Student: The target is the flagellar hook protein FlgE from Alphaproteobacteria: MSAVDGIYTAYLTGVAGQGMAMFVFKDGKISGADVAGLVFSGSYNITNKKLIGEVVYQMPAGSTSITGASFDQHSDNIVVPLELPEIIDPTETYRINTPIGPLNAKFVKNTGFGETDAN

The starting antibody Fv, with its heavy (HC) and light (LC) chains each numbered sequentially, is: VH: QVQLVQSGAEVKKPGSSVKVSCKASGGNKRYLAISWVRQAPGQGLEYLGWISPYYGAKKYNEKFKGRVTITADKSTSTAYMELSSLRSEDTAVYYCARITGYEYDDDGYLDYWGQGTMVTVSS VL: DVVMTQSPLSLPVTLGQPASISCRSSQSLLEDDGTTDLYWFQQRPGQSPRRLIYKVSNRDSGVPDRFSGSGSGTDFTLKISRVEAEDVGVYYCMQDRYQPYTFGQGTKLEIK

In silico complex, binder last:
């Protein structure tokens, strides 16, 4: 179980708005949902004290992302690469470069998974 | 490296439409976003909108709402810009470009521009 | 729309002398991550534009070190320490902090 594993609230800002999502990092897997009902899945590895991974989701037909992008049709899987520090600083803003536009994100770890949080 | 090749020059009458193509080759198609920018003779640059051909994500400049349509063919990595109800002030060179690269692309933040497509609107 | 205002619009320069171009935005271009979304482009006569500077002060690969960018918030400057004949052209600032992306009016640099 990695020290990064836990439940996080992500606060997202793009050129067209703000969003909030919850992500679960556990055993190399990412799961999540946002307040708009988008569902996220993905994976990560810890390499050289960094979290390297990806998150995948789809945008519904007729929707607009907080990045400012709109979709006439239901999208294919949008793959967002992640590169974060192994220990995420809740006071830092992280740039997330997505294929449909950039976002700024803050992450707050709400809880860990047992023994990794022994102190 | 990315290469952007545009369709040839067009002469159009007022009130008609024009559709300019921009075929992309090279680079990572998942991260390609194509912007459309025009330049009237002796004038500056004006942004029209952008599209991701791979994902279908797009954004228009609201100034052109209702007149510009940006589309793409994912299988050929080709973006299209169509401008309708043409006026003489729409005479310009129309560029497609990748203005900002992606940090995970092979070439980092490099920009790429098409050669430009001259559209002349005259009676 | 964010208005990008350049000055001067015409810049005759003696070869080998410095040049300075100002760009002012109608809103702050600062992102929440501390970066600033201001870019500089060069368009040589008869050519497509080419980016010189990204995020205020970062030179693109292959851009000579005589080009430098600076500024913050709403006020930005492109400097050429020693103008060369190949620097003739029109220079644009651009922002991508807000949609739609907007360009300055352009500054035409000429050798006098």
């Amino acid at each position: 179980m990695s020290a990064v594993d836990g439940i996080y609230t992500a606060y997202l800002t793009g050129v067209a708005g703000q969003g909030m999502a919850m992500f679960v990092f556990k055993d190399g897997k990412i799961s999540g949902a946002d307040v708009a009902g988008l569902v996220f899945s993905g994976s990560y590895n810890i390499t050289n004290k960094k979290l390297i991974g990806e998150v995948v989701y789809q945008m519904p037909a007729g929707s607009t992302s907080i990045t400012g992008a709109s979709f006439d049709q239901h999208s294919d899987n949008i793959v967002v690469p992640l590169e974060l520090p192994e220990i995420i600083d809740p006071t830092e803003t992280y740039r997330i470069n997505t294929p449909i536009g950039p976002l700024n994100a803050k992450f707050v770890k709400n809880t860990g998974f047992g023994e990794t949080d022994a102190n | 490296q990315v290469q952007l090749v545009q369709s040839g020059a067009e002469v159009k009458k007022p009130g008609s439409s024009v559709k300019v193509s921009c075929k992309a080759s090279g680079g990572n198609k998942r991260y390609l976003a194509i912007s459309w920018v025009r330049q009237a003779p002796g004038q500056g640059l004006e942004y029209l909108g952008w599209i991701s051909p791979y994902y279908g994500a797009k954004k228009y400049n609201e100034k052109f709402k209702g007149r510009v349509t940006i589309t793409a063919d994912k299988s050929t990595s080709t973006a299209y810009m169509e401008l309708s109800s043409l006026r003489s002030e729409d005479t310009a060179v129309y560029y497609c470009a990748r203005i900002t690269g992606y940090e995970y692309d092979d070439d980092g933040y490099l920009d790429y521009w098409g050669q430009g497509t001259m559209v002349t609107v005259s009676s | 729309d964010v208005v990008m205002t350049q000055s001067p619009l015409s810049l005759p320069v003696t070869l080998g002398q410095p040049a300075s171009i100002s760009c002012r935005s109608s809103q702050s271009l600062l992102e929440d991550d501390g970066t600033t979304d201001l870019y500089w482009f060069q368009q040589r006569p008869g050519q497509s534009p080419r980016r010189l500077i990204y995020k205020v002060s970062n030179r693109d690969s292959g851009v000579p070190d005589r080009f430098s960018g600076s500024g913050s918030g709403t006020d930005f400057t492109l400097k050429i320490s020693r103008v060369e004949a190949e620097d003739v052209g029109v220079y644009y600032c651009m922002q991508d902090r807000y949609q739609p992306y907007t360009f300055g009016q352009g500054t035409k640099l000429e050798i006098k």

Tutor: Every structure and outcome here is computed rather than measured.

Student: What happens with HC G56M and LC D32S together?

Tutor: The pair is predicted to be harmless but no help, so the starting design remains the baseline. HC Met56 grazes target Ser70 and Phe71, as glycine does, and just reaches Gln73. LC Ser32 hydrogen-bonds to target Asn104, where aspartate simply rests against it.

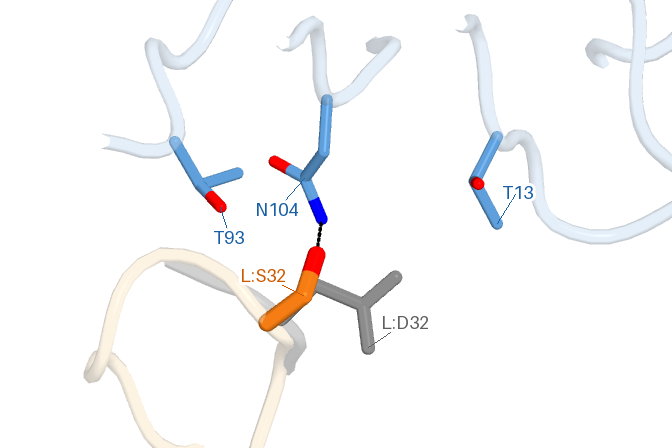
LC D32S near target Thr13, Thr93 and Asn104, with the old side chain gray, the new one orange and target residues blue. Dashes in these pictures mark polar contacts in a single prediction; the description keeps to bonds found in a majority of the models.

Student: What about LC E31D?

Tutor: By the model, it is about as likely to bind, and the baseline stays. The shorter acid in CDR-L1 keeps the salt bridge to target Arg95 and the hydrogen bond to Asn104, so either length seems to serve. Elsewhere, HC Tyr55 adds a hydrogen bond to the backbone of target Asn77.

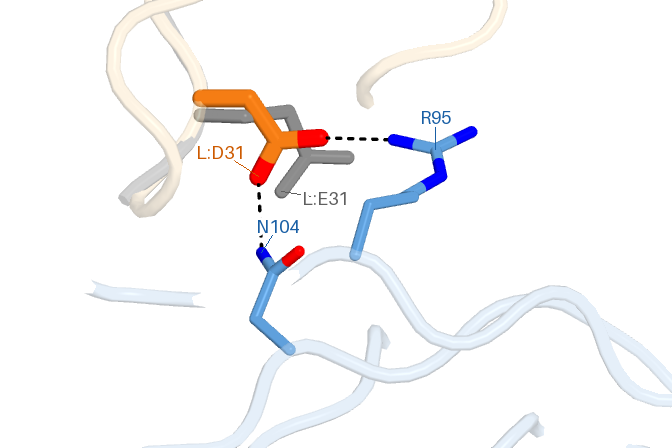
LC E31D with target Arg95 and Asn104.

Student: How does HC R30D fare?

Tutor: It is predicted to be very harmful and is dropped. HC Arg30 in CDR-H1 only brushes target Val79 and Pro99, yet the mutant cannot be placed reliably on FlgE. Such light contacts don't explain the loss, though reversing the charge might disturb the loop or the wider electrostatics.

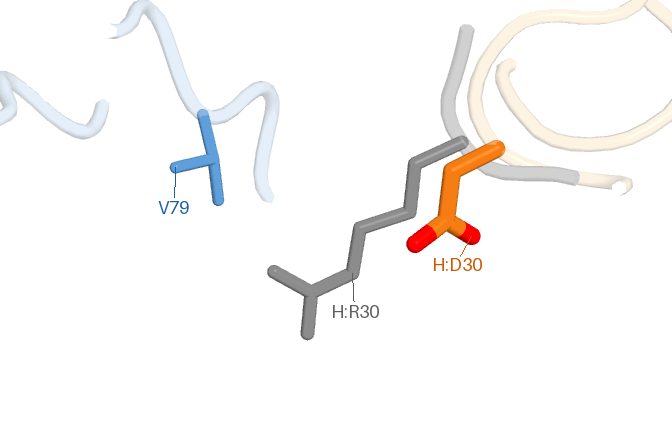
HC R30D with target Val79.

Student: And HC Y55R with HC K58I?

Tutor: This mutant is far less likely to bind, by the model, and is discarded. In the baseline's CDR-H2, HC Tyr55 lies against target Asn77, Ile78, Pro99 and Ile100, while HC Lys58 pairs its backbone with target Ser70 and forms a salt bridge to Asp72. The mutant's position is uncertain. Putting charge on a largely nonpolar patch could hurt, as could removing the salt bridge.

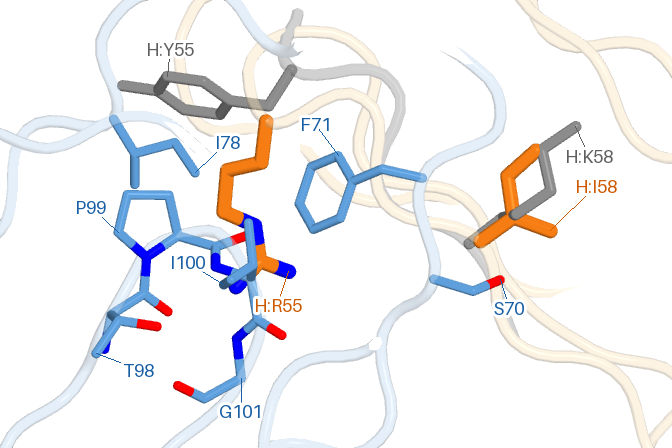
HC Y55R and K58I laid onto the earlier design's pose, with target Ser70, Phe71, Ile78, Pro99 and Ile100.

Student: What does LC D33F do?

Tutor: It is expected neither to help nor to hurt, so it isn't kept. LC Asp33 sits against target Arg95, whereas phenylalanine only skims target Thr13 and Asn104, apparently finding no pocket for its ring. HC Lys59 also gains contact with target Ala69.

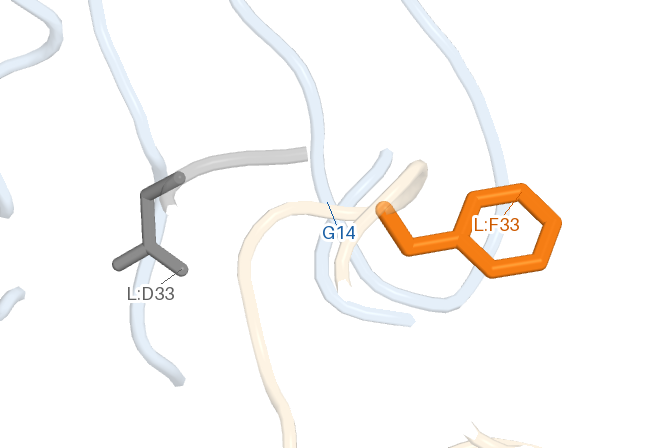
LC D33F near target Gly14, with the old binder laid onto the new pose.

Student: And LC D32N?

Tutor: It is predicted to bind more weakly, so aspartate stays. Packing against target Asn104 gives way to glancing contact with Thr93 and Asn104, and neighboring LC Glu31 loses its salt bridge to target Arg95. That indirect loss may be the cause. Charge removal alone is a poor explanation, since neutral serine is tolerated here alongside HC G56M.

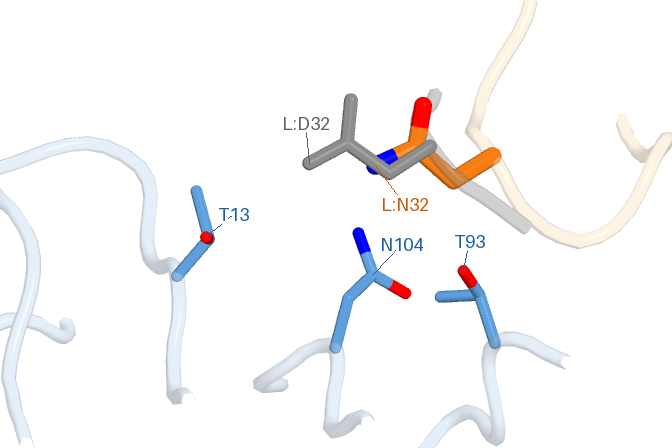
LC D32N with target Thr13, Thr93 and Asn104.

Student: What comes of HC P53V plus HC G101Q?

Tutor: The mutant outperforms the baseline in silico, and both mutations carry forward. Neither proline nor valine at HC 53 makes lasting contact with FlgE. In CDR-H3, HC Gln101 just reaches target Asn97, where glycine has no stable partner. Target Ala69 also trades contact with HC Trp50 for HC Lys59. These small shifts hardly explain the gain; loop shape may matter, but neither mutation can be credited alone.

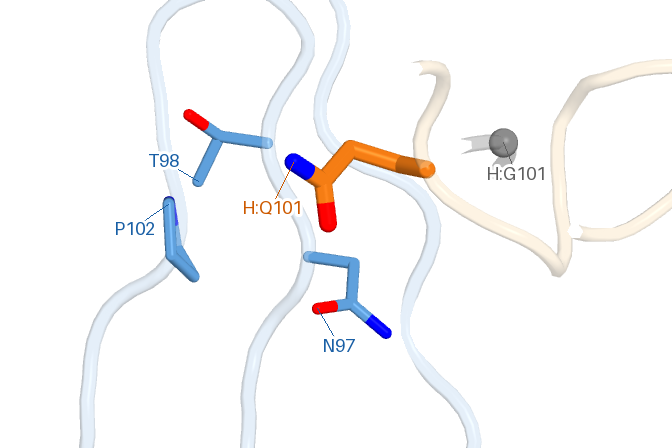
HC G101Q with target Asn97, Thr98 and Pro102.

Student: On that baseline, what about HC Y55R with LC D96T?

Tutor: They are expected to hurt badly and are left behind. HC Tyr55 covers its largely nonpolar patch and hydrogen-bonds to the backbone of target Asn77, while LC Asp96 has no consistent target contact. The mutant yields no trustworthy binding arrangement. With Y55R shared by two large setbacks, the tyrosine probably matters, although it is never changed alone.

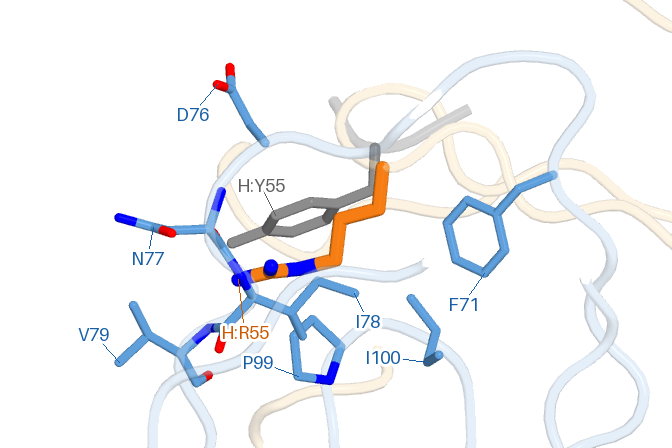
HC Y55R laid onto the earlier design's pose, with target Asn77, Ile78, Pro99 and Ile100 among its neighbors.

Student: How about HC Y31A and LC Q99M?

Tutor: Predicted binding is much weaker, so the baseline holds. HC Tyr31 rests on target Pro99 and LC Gln99 grazes target Val15, but neither replacement keeps a regular contact. Aromatic rings stack well on proline, making the lost tyrosine a plausible cause, though methionine may share the blame.

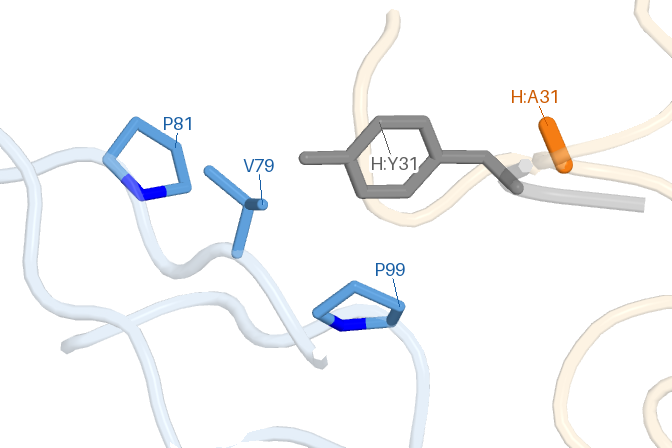
HC Y31A with target Val79, Pro81 and Pro99.

Student: What is the effect of HC A57G?

Tutor: It is predicted to be helpful and joins the baseline. HC Ala57 presses against target Phe71 and Ile100, while glycine only brushes target Ala69, Ser70 and Phe71. Lighter contact doesn't itself explain a gain. Perhaps losing the methyl group, or gaining backbone freedom, lets CDR-H2 settle more comfortably beside this target strand.

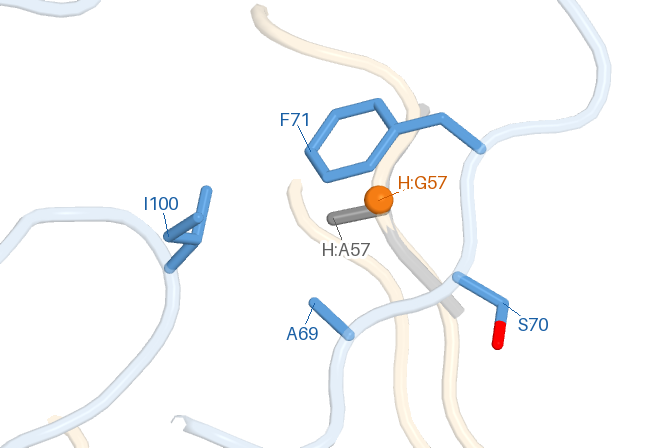
HC A57G with target Ala69, Ser70, Phe71 and Ile100.

Student: And HC Y102G with HC E103S?

Tutor: This mutant is predicted to bind more tightly and becomes the baseline. Beforehand, HC Tyr102 skims target Gly101 and Pro102, and HC Glu103 skims target Asn97. Now HC Gly102 hydrogen-bonds to target Thr98, backbone to backbone, and the backbone of HC Ser103 bonds to target Asn97. HC Gln101 and Tyr104 gain bonds to the target backbone at Pro99 and Pro81, respectively, although some packing disappears, including HC Tyr31 on target Pro99. Smaller side chains may let CDR-H3 lie closer, but the credit belongs to the pair.

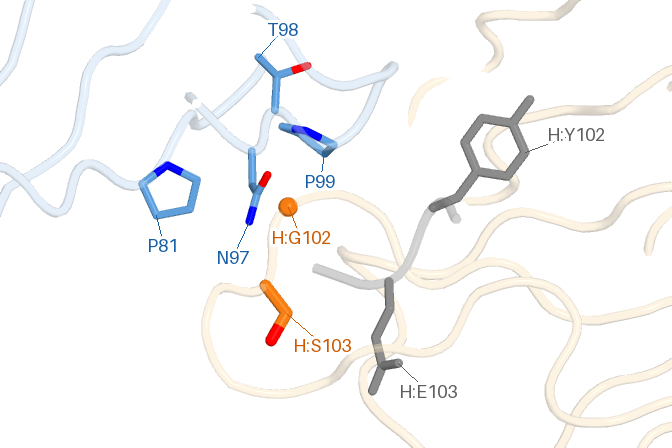
HC Y102G and E103S with target Pro81, Asn97, Thr98 and Pro99, the old binder laid onto the new pose.

Student: What happens with LC E31D and LC Q99L?

Tutor: They perform on a par with the baseline in silico and aren't adopted. LC Asp31 again preserves the links to target Arg95 and Asn104, and LC Leu99 leans on target Val15 as glutamine does. LC Asp32 and Asp33 lose packing while HC Lys59 gains some, with no evident net effect.

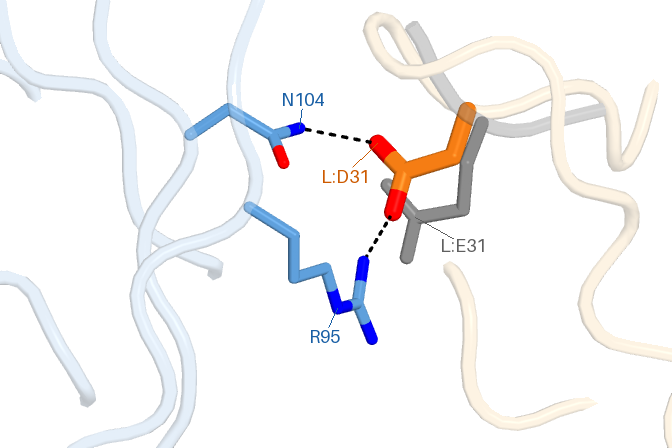
LC E31D beside target Arg95 and Asn104.

Student: What about HC G102Y with LC Q99L?

Tutor: Predicted binding is about the same, so the baseline stands. LC Leu99 still meets target Val15. HC Tyr102 exchanges the backbone bond to target Thr98 for packing on target Gly101 and Pro102. HC Gln101 and Ser103 lose their hydrogen bonds, but HC Tyr31 regains target Pro99 and HC Lys59 bonds to the backbone of target Thr67. These changes may offset each other, so glycine seems dispensable at HC 102.

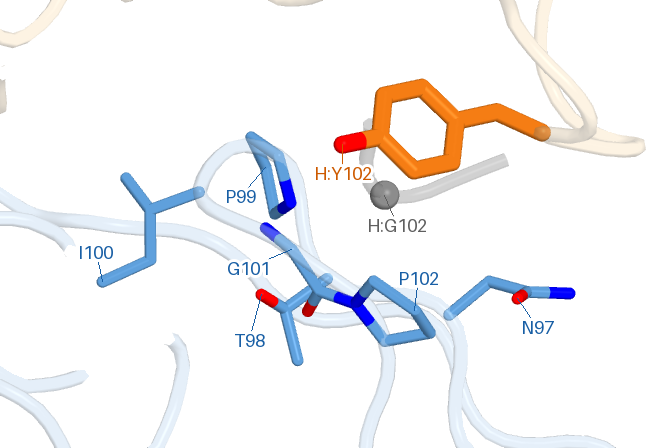
HC G102Y with target Asn97 through Pro102, the old binder laid onto the new pose.

Student: How do HC G56I and HC K59S fare?

Tutor: They are predicted to be harmless, without a gain, and aren't kept. HC Ile56 settles against target Gln73, where glycine only grazes target Ser70 and Phe71. HC Ser59 turns lysine's light touch on target Gly68 into a hydrogen bond to its backbone. Meanwhile, HC Tyr104 swaps its bonds to the target backbone at Pro81 and Asn97 for one at Gly53, possibly cancelling any benefit.

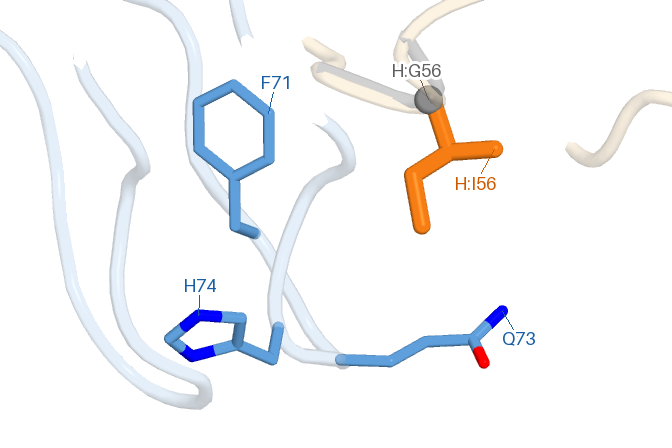
HC G56I with target Phe71, Gln73 and His74.

Student: And HC K58Y with HC G102S?

Tutor: The mutant underperforms in silico and is set aside. HC Tyr58 keeps the backbone pairing with target Ser70 and adds packing, but the salt bridge to target Asp72 becomes a hydrogen bond. The backbone of HC Ser102 bonds to target Asn97 instead of Thr98, and HC Gln101 and Ser103 lose their hydrogen bonds. The G102Y mutant tolerates those losses, which casts suspicion on the missing salt bridge, though neither mutation is isolated.

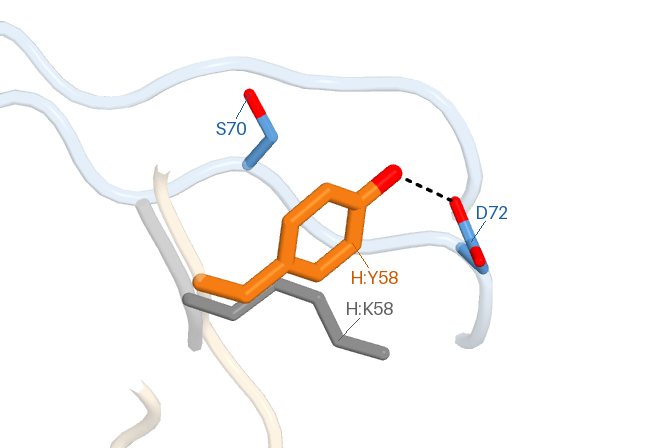
HC K58Y with target Ser70 and Asp72.

Student: Which design is best overall?

Tutor: The one carrying HC P53V, A57G, G101Q, Y102G and E103S. It has a confidently predicted interface and, by the model, is far more likely to bind than the start: VH: QVQLVQSGAEVKKPGSSVKVSCKASGGNKRYLAISWVRQAPGQGLEYLGWISVYYGGKKYNEKFKGRVTITADKSTSTAYMELSSLRSEDTAVYYCARITQGSYDDDGYLDYWGQGTMVTVSS VL: DVVMTQSPLSLPVTLGQPASISCRSSQSLLEDDGTTDLYWFQQRPGQSPRRLIYKVSNRDSGVPDRFSGSGSGTDFTLKISRVEAEDVGVYYCMQDRYQPYTFGQGTKLEIK

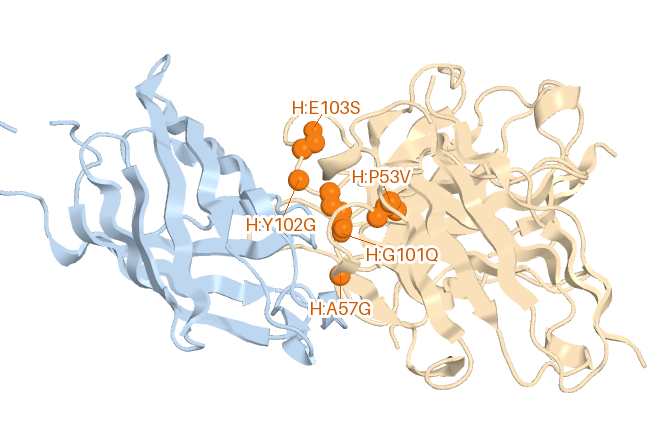
The whole final complex, with the target pale blue, the binder pale orange and side chains that differ from the start as orange spheres.

Student: So what does this target want from a binder?

Tutor: The predictions favor aromatics on its nonpolar surfaces: HC Trp50 on target Ala69 and Ile100, HC Tyr55 on target Ile78 and Pro99, and HC Tyr104 along target Pro81 to Glu83. Complementary charges accompany them, with HC Lys58 and Lys74 meeting target Asp72 and Asp76, and either acid at LC 31 meeting target Arg95. For HC Trp50, Lys74 and Tyr104, the evidence is contacts alone.

They also favor glycine at HC 57, HC Val53 together with Gln101, and the small pair HC Gly102 and Ser103, with CDR-H3 hydrogen-bonding along target Asn97 to Pro99. Tyrosine remains acceptable at HC 102, and HC 56, HC 59 and LC 33 appear tolerant.

The mutations to avoid are HC R30D and LC D32N, each predicted to hurt alone. Replacing HC Tyr55 with arginine, removing the charge of HC Lys58 and trimming HC Tyr31 to alanine also look risky, though that evidence comes only from paired mutations.